# Designing an antibody against a DUF721 domain protein

The target is a DUF721 domain-containing protein from an Ignavibacteria bacterium, and the binder is an antibody Fv with a heavy chain (HC) and a light chain (LC), each numbered sequentially from its first residue.

Target sequence: MSTDIKSLSQILNDVLNKYELNEIVEKNLLIEKFKEVVGEQIAKQVEFKNFEKGILTIEVESSSWKNEIFLLREQIIEKINNAFGKQIVKELKIL

Starting design: VH: EVQLQQSGAELVKPGASVKLSCKASGYTFTDYYMHWVKQRPGRGLEWIGRIDPEDGETKYNEKFKSKATLTVDKPSSTAYMQLSSLTSEDSAVYYCARIIIDDHSPSLYWGQGTTLTVSS VL: QAVVTQESALTTSPGETVTLTCRSSTGAVEDFHFANWVQEKPDHLFTGLIGGTSNRVPGVPARFSGSLIGNKAALTITGAQTEDEAIYFCALLGNPNWVFGGGTKLTVL

This is the structural model for those sequences.
Amino acid sequence: MSTDIKSLSQILNDVLNKYELNEIVEKNLLIEKFKEVVGEQIAKQVEFKNFEKGILTIEVESSSWKNEIFLLREQIIEKINNAFGKQIVKELKIL
Amino acid sequence: EVQLQQSGAELVKPGASVKLSCKASGYTFTDYYMHWVKQRPGRGLEWIGRIDPEDGETKYNEKFKSKATLTVDKPSSTAYMQLSSLTSEDSAVYYCARIIIDDHSPSLYWGQGTTLTVSS
Amino acid sequence: QAVVTQESALTTSPGETVTLTCRSSTGAVEDFHFANWVQEKPDHLFTGLIGGTSNRVPGVPARFSGSLIGNKAALTITGAQTEDEAIYFCALLGNPNWVFGGGTKLTVL
């Protein structure tokens, strides 16, 4: 049985391409699902800032909407994760 | 291709415990939640809980929190549900299920069910 | 906790269009309830039909469609066939539980 040995540059390129493509697709799908979970009215109040290592970071300017989303954050996380059938979001960070 | 193979029927006495199994194949077991559902005639379906096989995190329907314990064995790709302090109300068919409702490719796979009979 | 209510039984004929509904005691059914529809045939044979309100599971016949109608989730069978005689359950995602309806027995004769 032969073993294929990839050069370091090939390994780095493979990893970079995989993470870049997966990250873009995952972020777009996550944003779409978040909007579906919270509904159009709440989604209009939210600016998506970052998603990294299971932490979804959003910014909400209205303090009343910020408090509302904060109270619902566990429900929001569970609904998103159920939609994907796995734990994608571990924490919702509200700025 | 995706298959959820459940353990065979059980006949047990009140007060005992039982451990039901659900062996997954055709996909990466640790990538997706495993759900458990109870079916009694005339009572419809009841969601018991779900487990994340990757880290063992569980969520339970409060009704079942003191009744059911969900675990997994990663090497065998097998999910387990233990039911304790059995009564006649626990007589039912129990299913494991993988539920993905992403709008790109929804996937709803159910095991064949395990019939549990609790008889005095 | 929420109660999900379905018609207990409906009767239709081959070729007819029939709509099954799914109501929540807590209010209107919205997209964030992720309404699922599953079909049960004899010997506990469950087949997923619709996930997330309207998304047909691959391989499910096109005559099955899901939607929101008014305050309810709906499963519509356009041109019912005799093999569609079954029990149909809806499930809504609450906090954090999936909640199933009591099931609708559909008779096609």

Everything below, structures and outcomes alike, comes from computational models; nothing has been tested at the bench.

## HC Y33 and the loop at G85 to Q87

The first design combined three mutations, HC Y33R, HC D102N and LC F34L. As a variant of the starting antibody, it was predicted to be a weaker binder of the target, so the start remained the current lead. In the lead, HC Y33 (CDR1) lay against target N81, G85, K86 and Q87, with a backbone hydrogen bond to G85. HC D102 (CDR3) made a backbone hydrogen bond to A83, and LC F34 (CDR1) packed against K33, E36 and V37. The model gave no reliable placement for the variant, so its new contacts can't be read. One likely problem is that R33 brings a positive charge close to target K86.

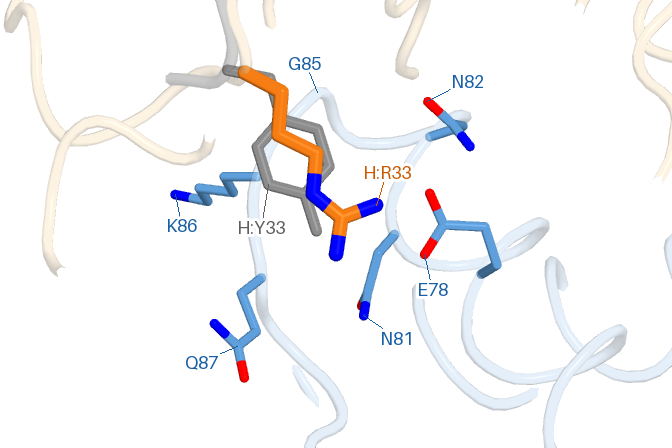
HC Y33R laid onto the earlier pose, with the old side chain in gray, the new one in orange and target residues E78, N81, N82, G85, K86 and Q87 in blue. The close-ups each come from a single predicted structure, whose polar contacts are dashed; only those that persist from model to model count as bonds in the text.

The next design carried HC Y33R again, this time with HC I101L and LC L93K. Relative to the current lead, it was predicted to bind much worse, and it was dropped. HC I101 (CDR3) had touched A83 and shared a backbone hydrogen bond with it, while LC L93 (CDR3) had packed on K79 and N82. Again there was no trustworthy pose. Two of the new side chains were positive and faced lysines, R33 near K86 and K93 near K79, so repulsion may have contributed.

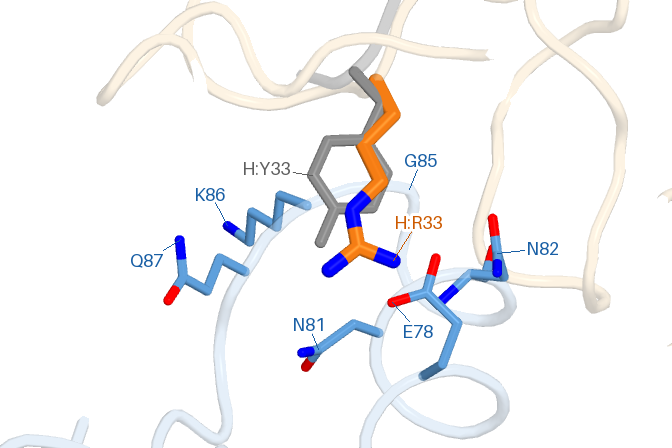
HC Y33R on the earlier pose, beside target E78, N81, N82, G85, K86 and Q87.

## The light chain against the helices

HC D31N, HC K59E and LC N95T came next. Together they seemed to hurt binding badly in the predictions, and the lead stayed put. HC D31 (CDR1) had made only slight contact with G85 and K86. HC K59 (CDR2) had rested against target E78, and LC N95 (CDR3) against Q75. The variant's interface could not be modelled with confidence. K59E swaps a positive residue for a negative one beside E78, which probably didn't help, though the three changes can't be separated.

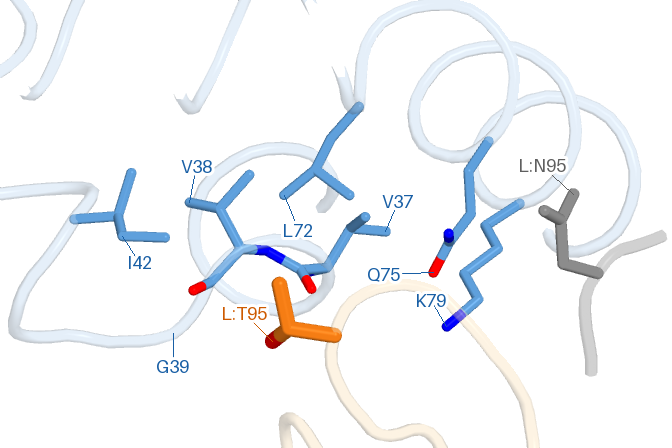
LC N95T on the earlier pose, near target V37, V38, G39, I42, L72, Q75 and K79.

Another design joined HC I100F to LC F34Y and LC L93V. As a variant of the current lead, it was predicted to be a far weaker binder, so it was not kept. HC I100 (CDR3) had only grazed A83, F84 and G85, whereas LC F34 and LC L93 both packed on the target's helices. No dependable pose emerged. Tyrosine adds a polar group where F34 sat beside V37, and valine is smaller than leucine; either could have weakened the packing.

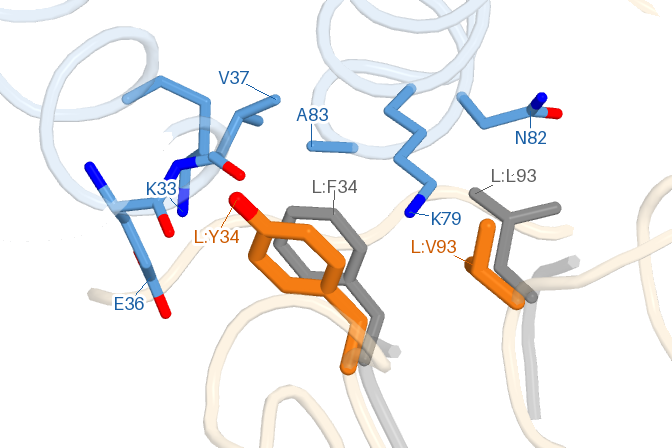
LC F34Y and LC L93V on the earlier pose, with target K33, E36, V37, K79, N82 and A83.

## HC Y33 together with HC I101

HC Y33N, HC K59Y and HC I101F were then tried together. Relative to the lead, this design was predicted to bind much worse, and the lead held. The same three places on the target were affected: the G85 to Q87 loop at Y33, E78 at K59, and A83 at I101. With no confident model of the variant, the new contacts are unknown. Asparagine has no aromatic ring to spread over the loop, a plausible part of the loss.

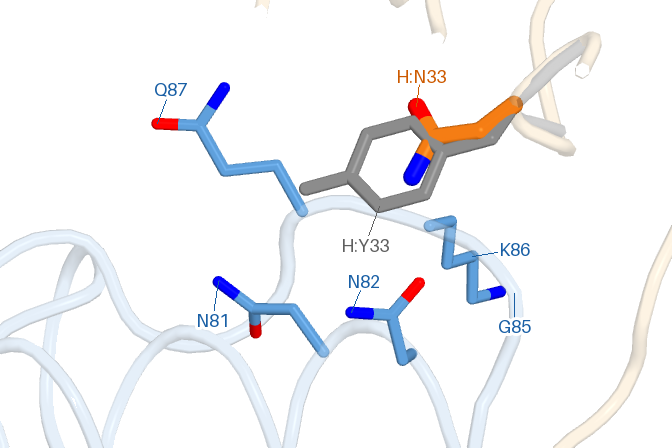
HC Y33N on the earlier pose, beside target N81, N82, G85, K86 and Q87.

A related design had HC Y33L, HC I101R and LC N95S. These mutations seemed to hurt binding severely, by the model's estimate, and none was carried forward. Leucine is greasy but not aromatic, so it may not replace Y33's broad contact with the loop. I101R puts a charge where isoleucine had touched A83, and N95S shortens the side chain that met Q75. Once more the pose was too uncertain to say which mattered.

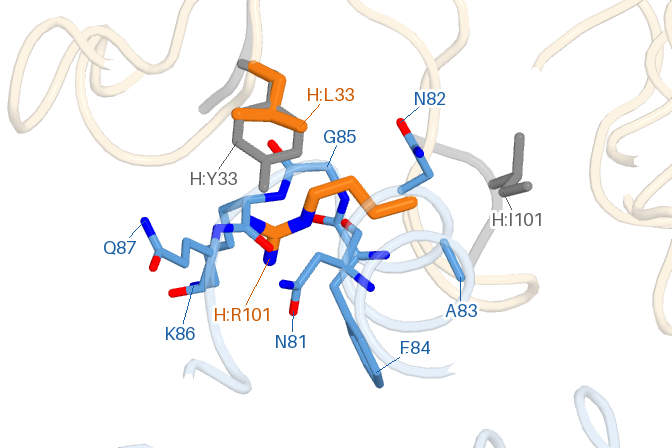
HC Y33L and HC I101R on the earlier pose, with target N81, N82, A83, F84, G85, K86 and Q87.

## HC R50, target E78 and the surrounding loops

Four mutations came together in the next design: HC Y33F, HC R50I, HC D103N and LC F32Q. As a variant of the current lead, it was predicted to be a much weaker binder, leaving the lead unchanged. HC R50 (CDR2) had formed a salt bridge with target E78, HC D103 (CDR3) had sat near the like-charged E36, and LC F32 (CDR1) had packed on V37. The new interface was unresolved. Isoleucine cannot make R50's salt bridge, which is a reasonable suspect; Y33F keeps the ring and is a gentler change.

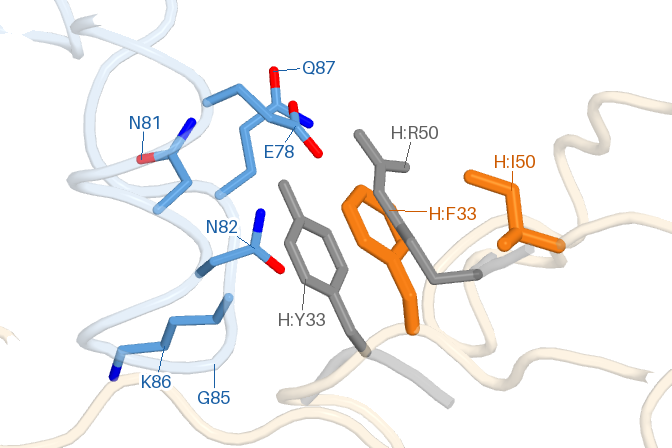
HC Y33F and HC R50I on the earlier pose, beside target E78, N81, N82, G85, K86 and Q87.

HC Y32F, HC I100P and LC L93F followed. Relative to the lead, they were predicted to bind far worse as a set, and the lead carried on. HC Y32 (CDR1) had packed on K86, I100 had made light contact around F84, and LC L93 had covered K79 and N82. The variant had no usable pose, and the earlier contacts don't single out a cause. Phenylalanine is bulkier than leucine, so a poor fit at LC 93 is possible.

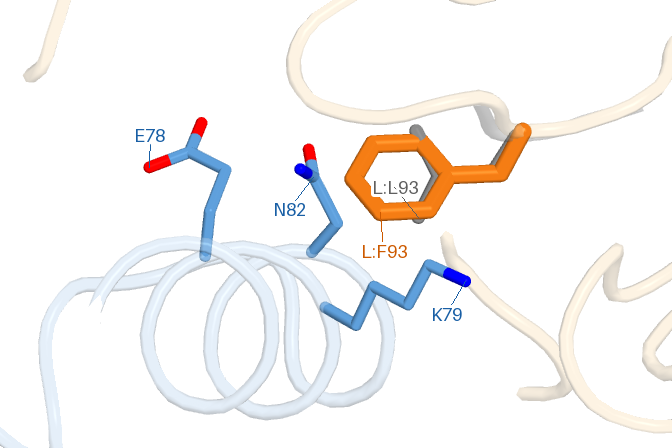
LC L93F on the earlier pose, with target E78, K79 and N82.

HC R50T, HC I99E and HC I101E made up another design. The combination seemed to hurt binding heavily in the predictions, and it was set aside. Threonine, like isoleucine before it, is uncharged and cannot maintain the salt bridge to E78. HC I99 (CDR3) had only brushed N82 and G85, and I101 had sat on A83. With the variant's placement unresolved, the effect of the two new glutamates can't be judged separately from the loss of R50.

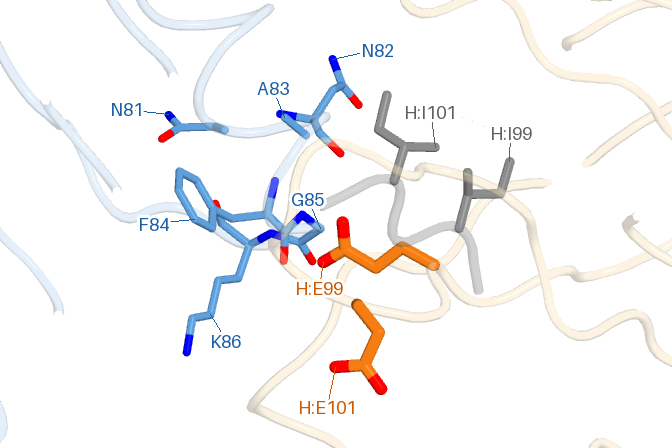
HC I99E and HC I101E on the earlier pose, near target N81, N82, A83, F84, G85 and K86.

## Acidic residues in the heavy chain

The following design had HC D31E, HC D55E and LC N97H. As a variant of the current lead, it was predicted to be a stronger binder, and it became the new lead. HC E31 formed a salt bridge with target K86, which D31 had only brushed. LC H97 (CDR3) packed on E78, where N97 had made no lasting contact. HC D55 (CDR2) had hydrogen-bonded to Q87, and E55 kept only a light touch there. The longer reach of glutamate at HC 31 may explain part of the gain, but the three changes were not tested apart.

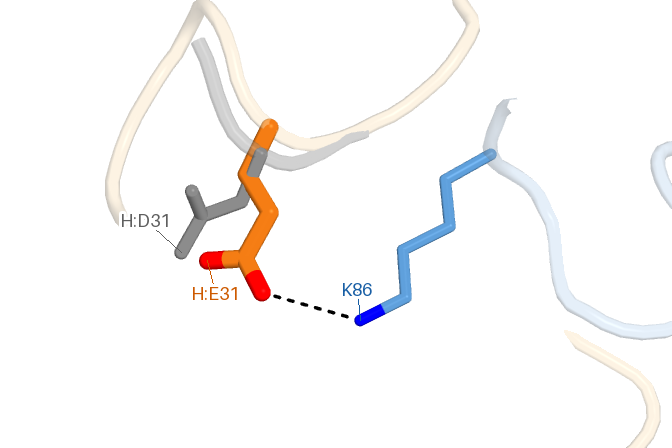
HC D31E in its modelled pose, beside target K86.

Building on that lead, a design added HC D52I, HC I100S, HC D103E and LC F32G. Relative to its parent, it was predicted to bind much better, so all four were carried forward. The side chain of HC S100 hydrogen-bonded to the backbone of F84. HC E103 kept D103's salt bridge with K33 but sat near two like charges, E32 and E36, rather than E36 alone. HC I52 (CDR2) touched Q87 as lightly as D52 had, and LC G32 traded packing on V37 for slight contact with E36 and K79. Elsewhere HC K59 and HC I101 lost their packing, while HC Y33 gained N82 and LC P96 gained K79. The new polar contact from S100 probably helped, though no single mutation can claim the result.

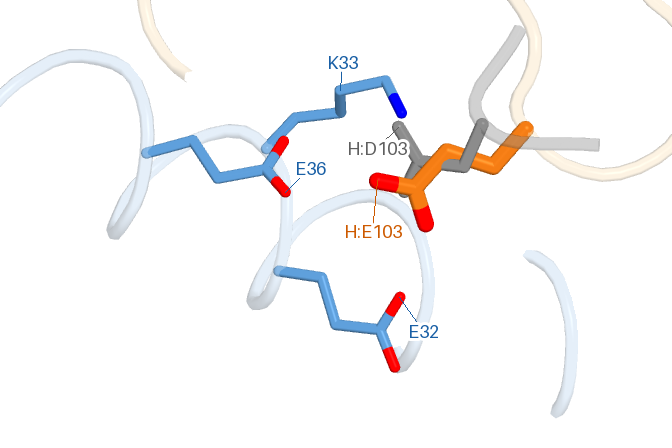
HC D103E in its modelled pose, with target E32, K33 and E36.

## Aromatic and proline contacts

HC Y33V, HC I99L and LC F34G were introduced next. These mutations seemed to hurt binding severely in the predictions, and the lead was retained. In this lead, Y33 covered N81, N82 and the G85 to Q87 loop, and LC F34 packed on K33, E36, V37 and A83. The model could not place the variant reliably. Both aromatic rings were gone, replaced by a small valine and a glycine with no side chain, so lost packing is the likely reason.

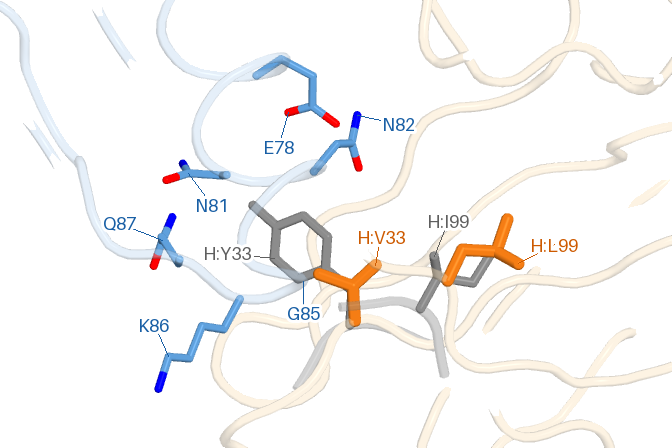
HC Y33V and HC I99L on the earlier pose, beside target E78, N81, N82, G85, K86 and Q87.

HC E103H, LC G94W and LC P96N were combined in another design. As a variant of the lead, it was predicted to be a far weaker binder, and the lead stood. This time the new contacts could be read. LC P96 (CDR3) had packed on Q75, E78 and K79 with a backbone hydrogen bond to N82; N96 kept only E78. LC W94 found no lasting contact, and HC H103 moved to V25 and E26, giving up the salt bridge with K33. HC R50's salt bridge with E78 also disappeared. HC E55 regained a hydrogen bond to Q87 and I101 packed on K33 and A83, but these gains evidently didn't compensate for the losses.

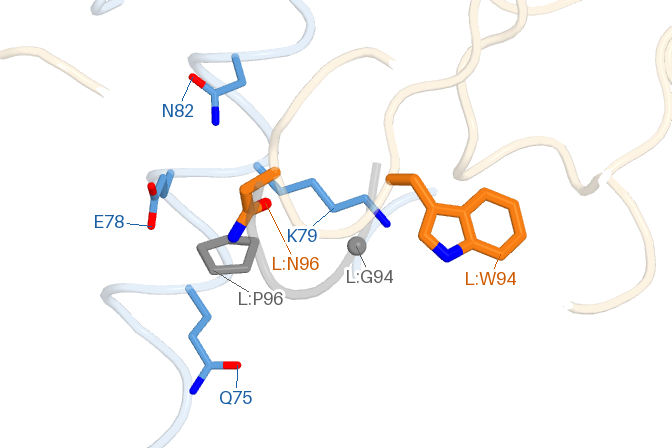
LC G94W and LC P96N in the modelled pose, with target Q75, E78, K79 and N82.

## The HC CDR3 tip and target K33

HC Y33F, HC I101E and HC E103G came as a set. Relative to the current lead, this design was predicted to bind better, and it took over as lead. HC F33 kept every contact Y33 had made, including the backbone hydrogen bond to G85. HC E101 formed a salt bridge with K33, and its backbone hydrogen bond shifted from A83 to F84. G103 gave up the old salt bridge with K33 but also removed a negative charge from beside E32 and E36, which may have eased repulsion. LC G32 gained a backbone hydrogen bond to K79, while the one from HC S100 to F84 was lost.

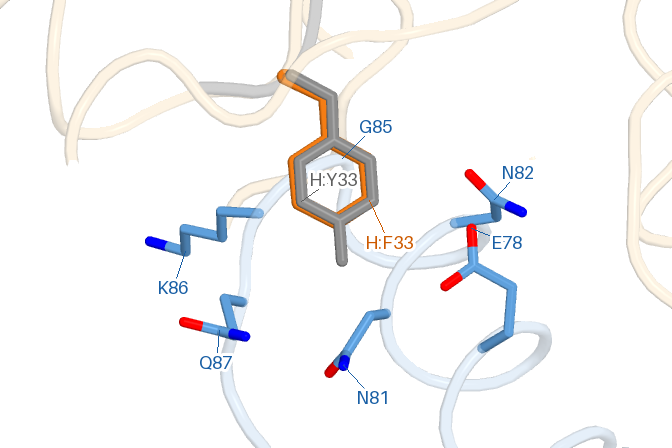
HC Y33F in its modelled pose, beside target E78, N81, N82, G85, K86 and Q87.

HC I99V, HC S100V and LC D31P were then made on that lead. The trio seemed to hurt binding badly, again by prediction, and was rejected. HC V99 packed on G85, but V100 made no steady contact where S100 had lightly touched F84 and G85. LC P31 (CDR1) barely reached E36, which D31 had packed on despite the like charge. The backbone hydrogen bonds from HC E101 to F84 and LC G32 to K79 were lost too. HC K59 packing on E78 and a new HC H104 backbone bond to K33 did not offset this. The contacts show what changed, not which mutation caused it.

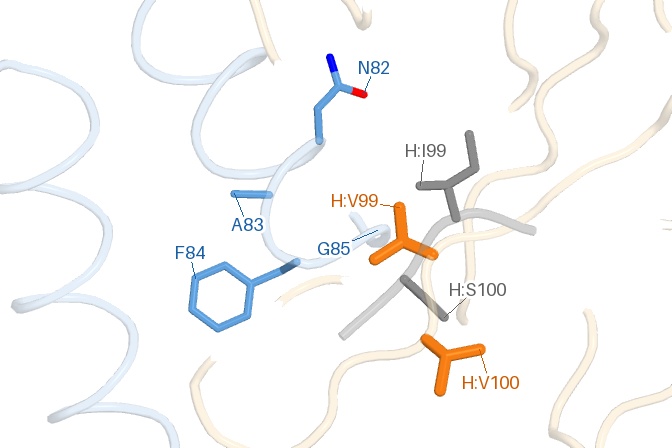
HC I99V and HC S100V in the modelled pose, near target N82, A83, F84 and G85.

## The overall best design

The best design was therefore the one that introduced HC Y33F, HC I101E and HC E103G on top of the earlier accepted changes. It was predicted to bind far better than the starting antibody.

Final design: VH: EVQLQQSGAELVKPGASVKLSCKASGYTFTEYFMHWVKQRPGRGLEWIGRIIPEEGETKYNEKFKSKATLTVDKPSSTAYMQLSSLTSEDSAVYYCARISEDGHSPSLYWGQGTTLTVSS VL: QAVVTQESALTTSPGETVTLTCRSSTGAVEDGHFANWVQEKPDHLFTGLIGGTSNRVPGVPARFSGSLIGNKAALTITGAQTEDEAIYFCALLGNPHWVFGGGTKLTVL

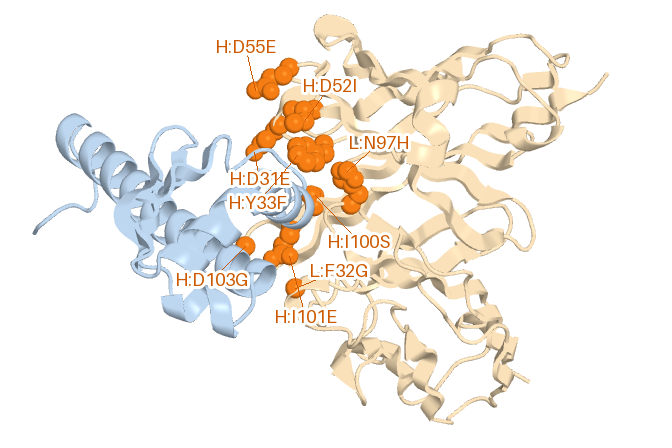
The whole final complex, with the target in pale blue, the binder in pale orange and the side chains that differ from the start as orange spheres.

## What this target wants from a binder

The predictions favor a flat aromatic residue at HC 33, over N81, N82 and the G85 to Q87 loop. Tyrosine and phenylalanine both appeared in leads, while every design with arginine, asparagine, leucine or valine there fell behind. Phenylalanine also appeared in one failed design, but alongside the loss of R50.

Charge should be matched to the target's patches. Arginine at HC 50 suits E78, and both uncharged replacements came in losing designs. Glutamate at HC 31 suits K86. Glutamate at HC 101 can pair with K33, though it failed in an earlier combination that also lacked R50. At HC 103, near E32 and E36, both glutamate and glycine were accepted, so a negative charge there is tolerable but not required.

On the light chain, the models favor keeping F34, L93, N95 and P96 against the two helices, since every design that changed one of them lost. Glycine at LC 32 and histidine at LC 97 arrived in winning sets. At HC 100, serine was accepted, while phenylalanine, proline and valine were not.

What to avoid is extra positive charge facing K79 or K86, and the loss of the aromatic rings at HC 33 and LC 34. Because mutations always came in groups, these are best read as well-supported guesses about positions, not as measured effects of single residues.